Side-chain changes in a minibinder against a Micrococcaceae winged helix-turn-helix protein

The target was a winged helix-turn-helix domain-containing protein from Micrococcaceae, possibly a single domain of it.

Target sequence: MSNILMNRTRSQIVRFLLKNGPSTCGEIGAELQASTSTIRRQLNFLGNAGLVQRASNQFTASPENVQRQTDDFAATFHCPVMQQDGLAPMN

Starting binder sequence: MLSEEEKLARRLARKLRRAARKYRRLRKAGEISFEQAKQNLYFDFTLAMLEIAEQYGLDQEKVAKAVVKEYNRLLKEMEEEYAAEQ

All structures and effects on binding were predicted computationally, and none was measured.

1. The first candidate, Gly57Glu, was predicted to boost binding and became the best design so far. The glycine, in the loop between binder helices 2 and 3, had made no lasting contact with the target. Glutamate formed a salt bridge with target Arg8, and this new pairing of charges probably explained the gain.

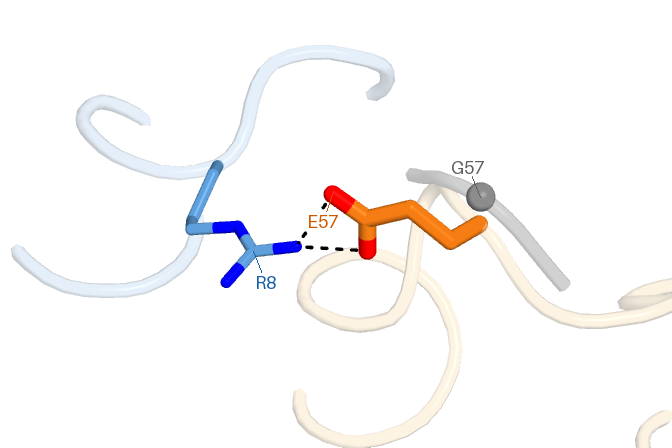
Gly57Glu beside target Arg8, with the old side chain in gray, the new one in orange and the target's residues in blue. In every panel, a dashed line is a polar contact in that particular model; a bond that most other predictions lack is treated as absent in the text.

2. Leu50Met with Asn72Gln scored far below the best design so far and was discarded. In helix 2, Leu50 had nestled among target Leu5, Ser11, Val14, Arg15, Val66 and Thr70. In helix 3, Asn72 had hydrogen-bonded to the target backbone at Pro80 and Met82. Either longer side chain might have spoiled a close fit, but the binder could not be placed reliably, leaving the cause unresolved.

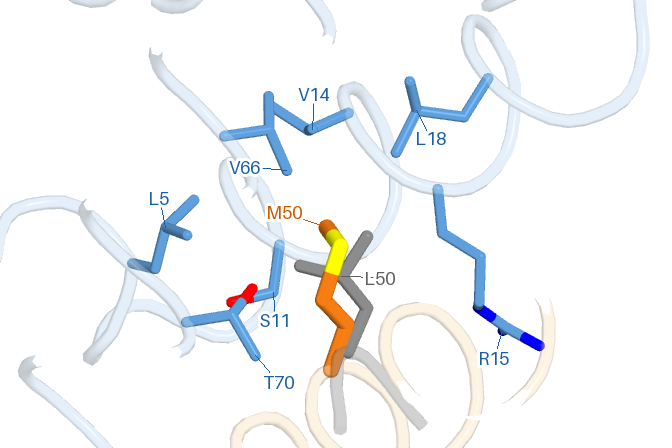
Leu50Met with target Leu5, Ser11, Val14, Arg15, Val66 and Thr70.

3. Tyr42Asn, Met49Tyr and Ala53Phe, all in helix 2, were strongly disfavored by the calculation and dropped. Tyr42 had lain against target Gln67 and Gln84 and hydrogen-bonded to Asp71, whereas the short asparagine only grazed Gln67. Tyr49 kept methionine's contacts with target Thr70 and Phe73 but lost Ala74, and Phe53 met target Leu5 and Met6 instead of Phe73. Losing the Tyr42 ring, or crowding two new rings together, may have been responsible.

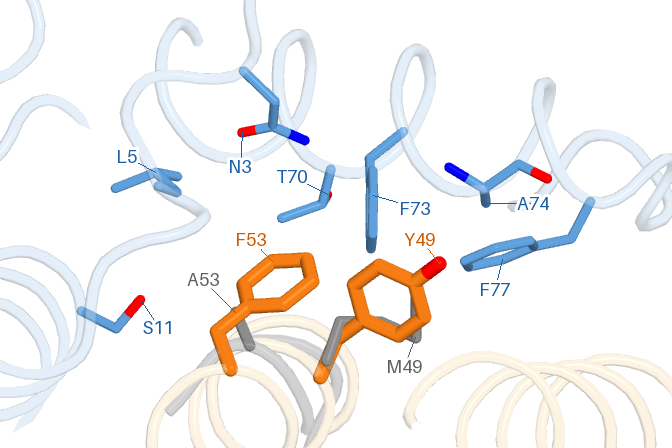
Ala53Phe and Met49Tyr with target Leu5, Thr70, Phe73 and Ala74.

4. Phe45Val, Ala53Phe and Ala64Val together were far superior by the score and were carried forward. Where Ala53 had touched only target Phe73, phenylalanine also reached Leu5, Met6 and Thr70. Val64, in helix 3, added target Phe73 and Ala74 to alanine's contact with Phe77. Val45 largely gave up target Val81, which binder Tyr42 now touched. Fuller coverage of this hydrophobic surface plausibly helped, though no single change could be credited. Evidently Phe53 had not been enough by itself to cause the previous setback.

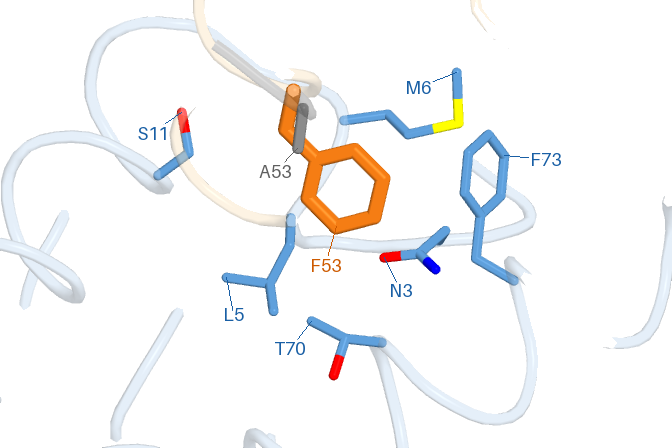
Ala53Phe with target Leu5, Met6, Thr70 and Phe73.

5. Leu50Ile with Leu75Val was computed to be highly unfavorable and was rejected. The binder adopted a different pose, with Ile50 against target Met6 and Asn7, away from leucine's site around Val14 and Val66. Val75, in helix 3, lost the contact with target Met82. Both replacements of Leu50 had now accompanied a steep decline, suggesting a need for leucine's shape, although neither was tested alone.

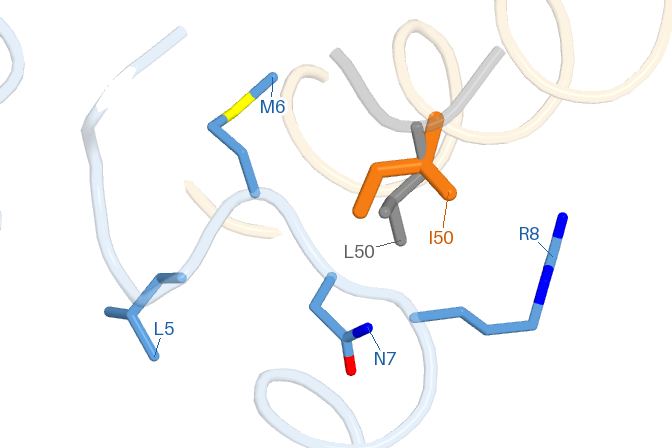
Leu50Ile near target Met6 and Asn7, with the old binder laid onto the new pose.

6. Glu35Lys left predicted binding essentially unchanged and was not kept. Neither side chain at this helix 2 position engaged the target persistently, which probably explained why reversing the charge mattered so little.

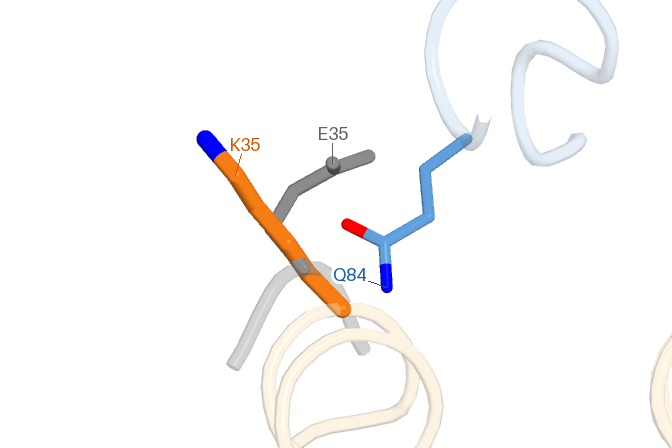
Glu35Lys with target Gln84.

7. Phe53Met with Tyr56Pro scored above the best design so far and replaced it. Methionine retained target Leu5, Met6 and Phe73 but released Thr70, which binder Thr46 and Leu50 now touched, while binder Ile52 regained contact with target Phe73. In the loop, proline rested against target Arg8 as tyrosine had. The flexible methionine may have let its neighbors settle, or proline may have stiffened the loop. The gain came despite the loss of binder Asn72's hydrogen bond to the target Met82 backbone.

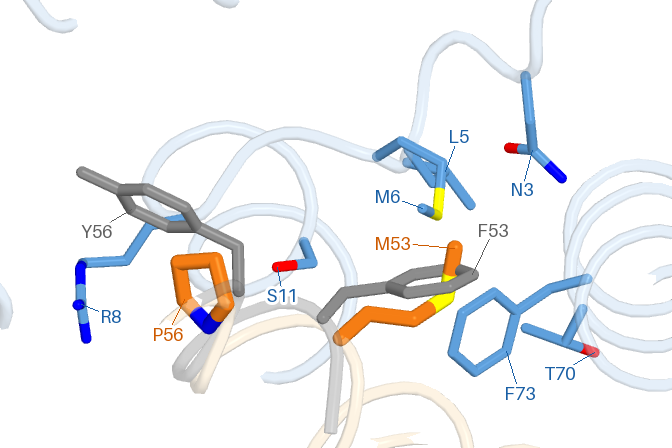
Phe53Met and Tyr56Pro with target Leu5, Met6, Arg8, Thr70 and Phe73.

8. The calculation was indifferent to Ile52Leu with Glu61Asp, and neither was adopted. Leu52, in helix 2, still touched target Phe73, and Asp61, in helix 3, still touched target Phe77. These conservative changes preserved both the chemistry and the partners of the original residues.

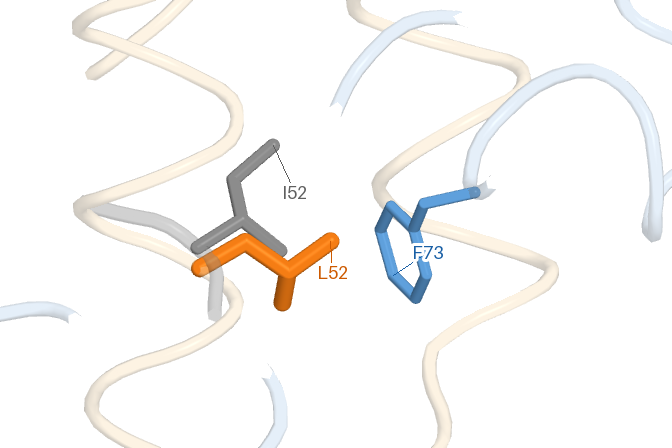
Ile52Leu beside target Phe73.

9. Gln60Asn with Glu61Lys, in helix 3, scored about level with the best design so far, which was retained. Asn60 added target Phe77 to glutamine's contact with Phe73, and Lys61 stayed against target Phe77. Since glutamate, aspartate and lysine all served at position 61, that contact appeared not to depend on charge.

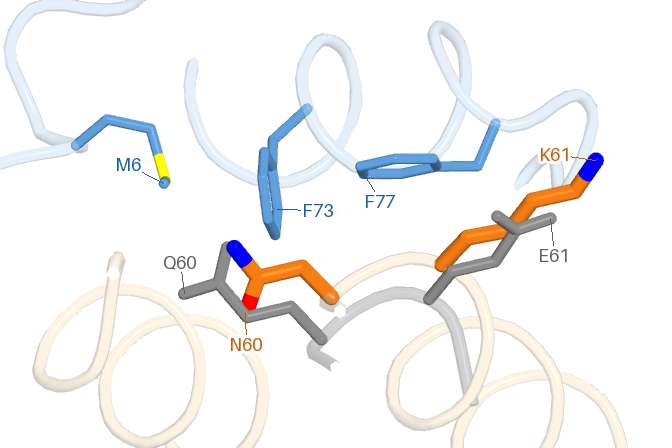
Gln60Asn and Glu61Lys with target Phe73 and Phe77.

10. Glu35Gln with Glu51Arg made no appreciable difference to predicted binding and was set aside. Position 35 remained out of steady contact. In helix 2, Arg51 still lay against target Arg15, but replaced glutamate's salt bridge with a pairing of like charges. That bridge thus seemed dispensable, perhaps because binder Glu54 also paired with target Arg15.

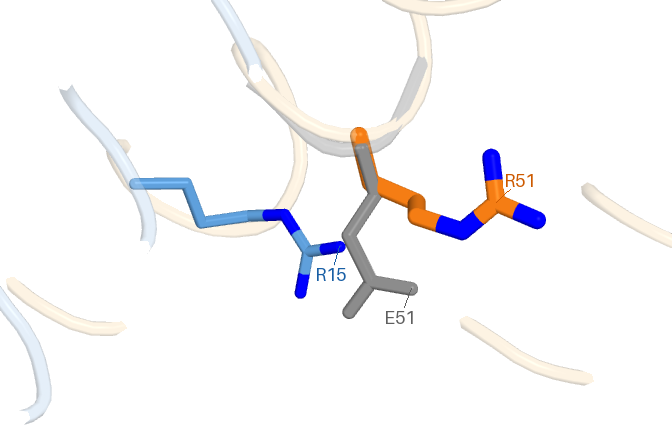
Glu51Arg beside target Arg15.

11. Val68Gln was computed to be roughly neutral and was not carried forward. The valine, in helix 3, had made nonpolar contacts with target Cys79 and Val81. Glutamine kept Cys79, lost Val81 and hydrogen-bonded to the target backbone at Cys79 and Pro80. The new bonds may simply have offset the lost packing and the cost of stripping water from an amide.

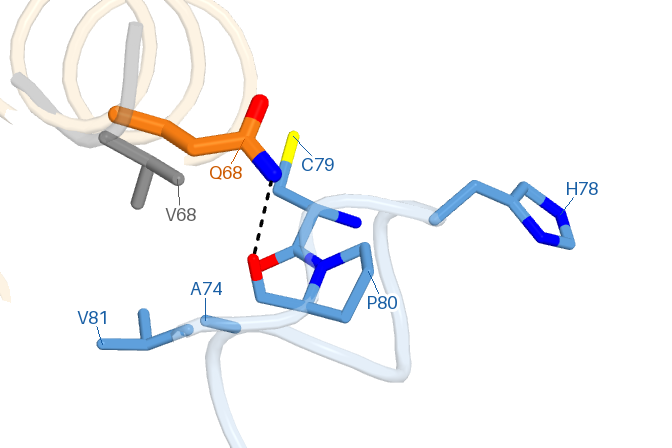
Val68Gln with target Cys79, Pro80 and Val81.

12. Glu54Phe, Pro56Arg and Tyr71Phe were predicted to diminish binding and were discarded. Phe54, in helix 2, stayed against target Ser11 and Gln12 but could not form the salt bridge to Arg15. Arg56 touched target Met6 in place of Arg8. In helix 3, Phe71 kept target Val81 but, lacking the hydroxyl, lost the hydrogen bonds to Gln84 and the Met82 backbone. The missing polar interactions were a likely cause, though their shares could not be separated.

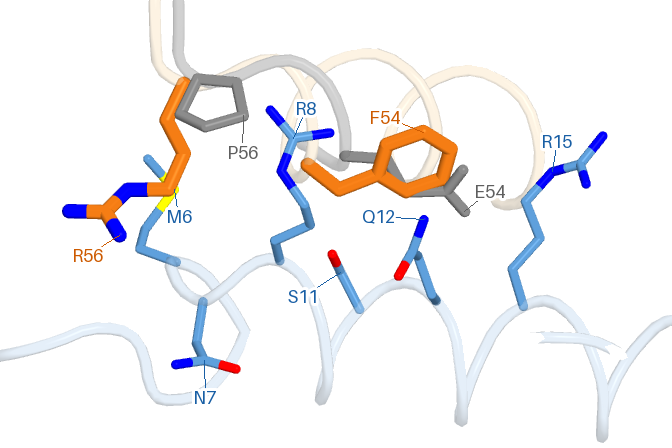
Glu54Phe and Pro56Arg with target Met6, Arg8, Ser11, Gln12 and Arg15.

13. A candidate carrying Leu47Phe, Glu54Leu and Glu61Val was far inferior by the score and was rejected. Phe47, in helix 2, added target Arg15 to leucine's contacts with Leu18 and Lys19, and Val61 remained on target Phe77. Leu54 touched target Arg8, Ser11, Gln12 and Arg15 but formed no salt bridge, while binder Glu51 lost its packing against target Arg15. Crowding that arginine with hydrophobic groups while removing a countercharge may have been costly.

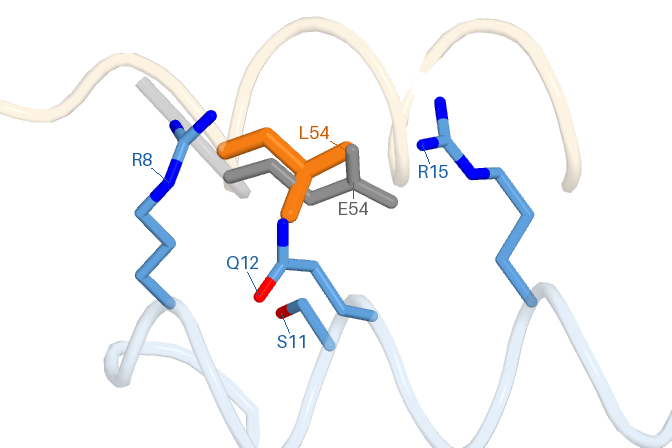
Glu54Leu with target Arg8, Ser11, Gln12 and Arg15.

14. Glu35His with Glu51Asp was neither favored nor disfavored by the calculation, so the best design so far stood. Histidine gave position 35 a hydrogen bond to the target backbone at Asp85, and the shorter Asp51 preserved the salt bridge with target Arg15. The added bond brought no evident benefit, possibly because it lay at the edge of the interface.

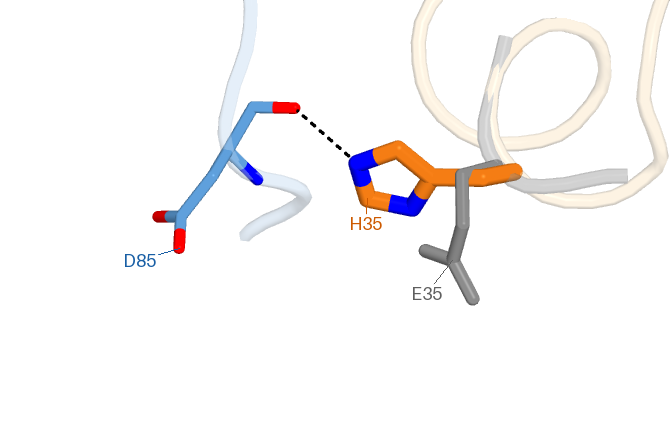
Glu35His beside target Asp85.

15. Tyr42Phe with Thr46Val scored below the best design so far and was dropped. Each change removed a hydroxyl from helix 2 while roughly preserving shape. Phe42 kept much of tyrosine's packing but lost target Asp71 and the hydrogen bond to it. Val46 still touched target Gln67 but no longer hydrogen-bonded to it or reached Thr70. This polar part of the target therefore seemed to need at least one of the two hydroxyls.

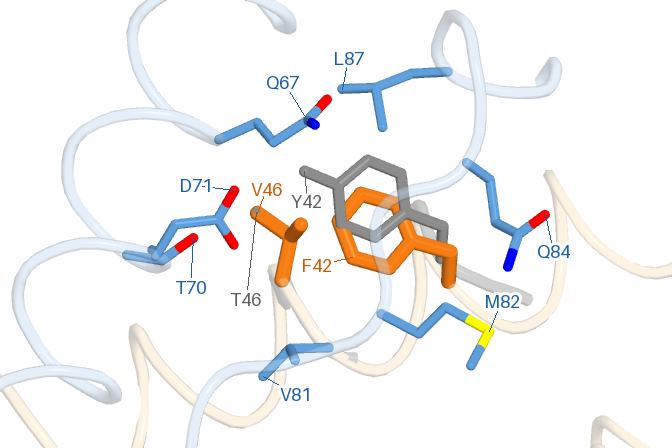
Tyr42Phe and Thr46Val with target Gln67, Thr70, Asp71, Val81 and Gln84.

16. Thr46Arg, Glu54Phe and Leu75Tyr were predicted to diminish binding greatly and were not adopted. Arg46 lost threonine's hydrogen bond to target Gln67, and the binder shifted. Phe54 left target Ser11, Gln12 and Arg15 for Asn7, Arg10, Phe45, Leu46 and Leu51, while binder Tyr42 lost its packing against target Gln67, Asp71 and Gln84. Tyr75 kept target Met82 and hydrogen-bonded to the Gln84 backbone. The bulkier side chains may not have fitted the original arrangement.

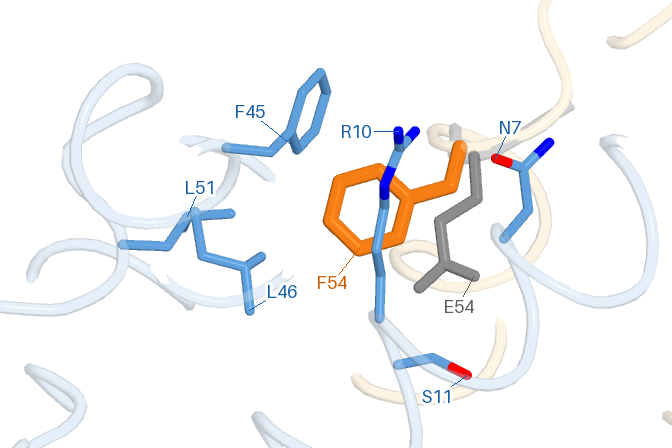
Glu54Phe with target Asn7, Arg10, Phe45, Leu46 and Leu51, with the old binder laid onto the new pose.

The best design overall was candidate 7, which carried Phe45Val, Ala53Met, Tyr56Pro, Gly57Glu and Ala64Val. It scored far above the starting design, and its interface was predicted with confidence.

Final binder sequence: MLSEEEKLARRLARKLRRAARKYRRLRKAGEISFEQAKQNLYFDVTLAMLEIMEQPELDQEKVVKAVVKEYNRLLKEMEEEYAAEQ

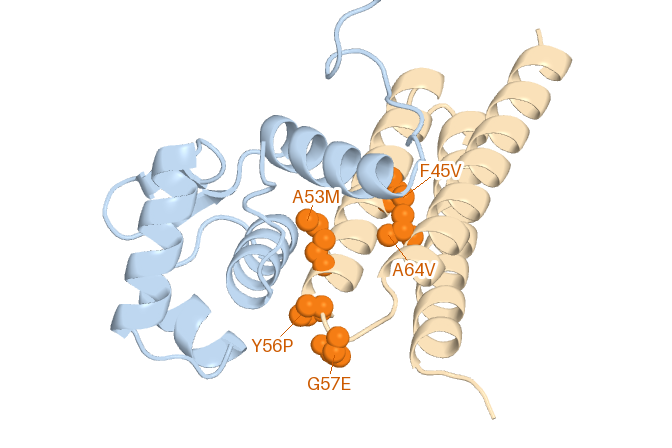
The final complex, with the target in pale blue, the binder in pale orange and side chains that differ from the start as orange spheres.

The predictions favored a hydrophobic center on the binder: Leu50 against target Val14, Val66 and Thr70, Met49 and Met53 against target Phe73, and Val64 against target Phe73 and Phe77. Around it they favored matched polar groups, namely acidic Glu57 and Glu54 opposite target Arg8 and Arg15, and the hydroxyls of Tyr42, Thr46 and Tyr71 opposite target Asp71, Gln67 and Gln84, respectively. Binder positions 35, 51, 52, 60, 61 and 68 tolerated substitution without a predicted gain. The calculations argued against hydrophobic residues at binder position 54, removal of those hydroxyls, and replacement of Leu50 or Leu75. Apart from the benefit of Glu57, these preferences were inferred from changes made in combination.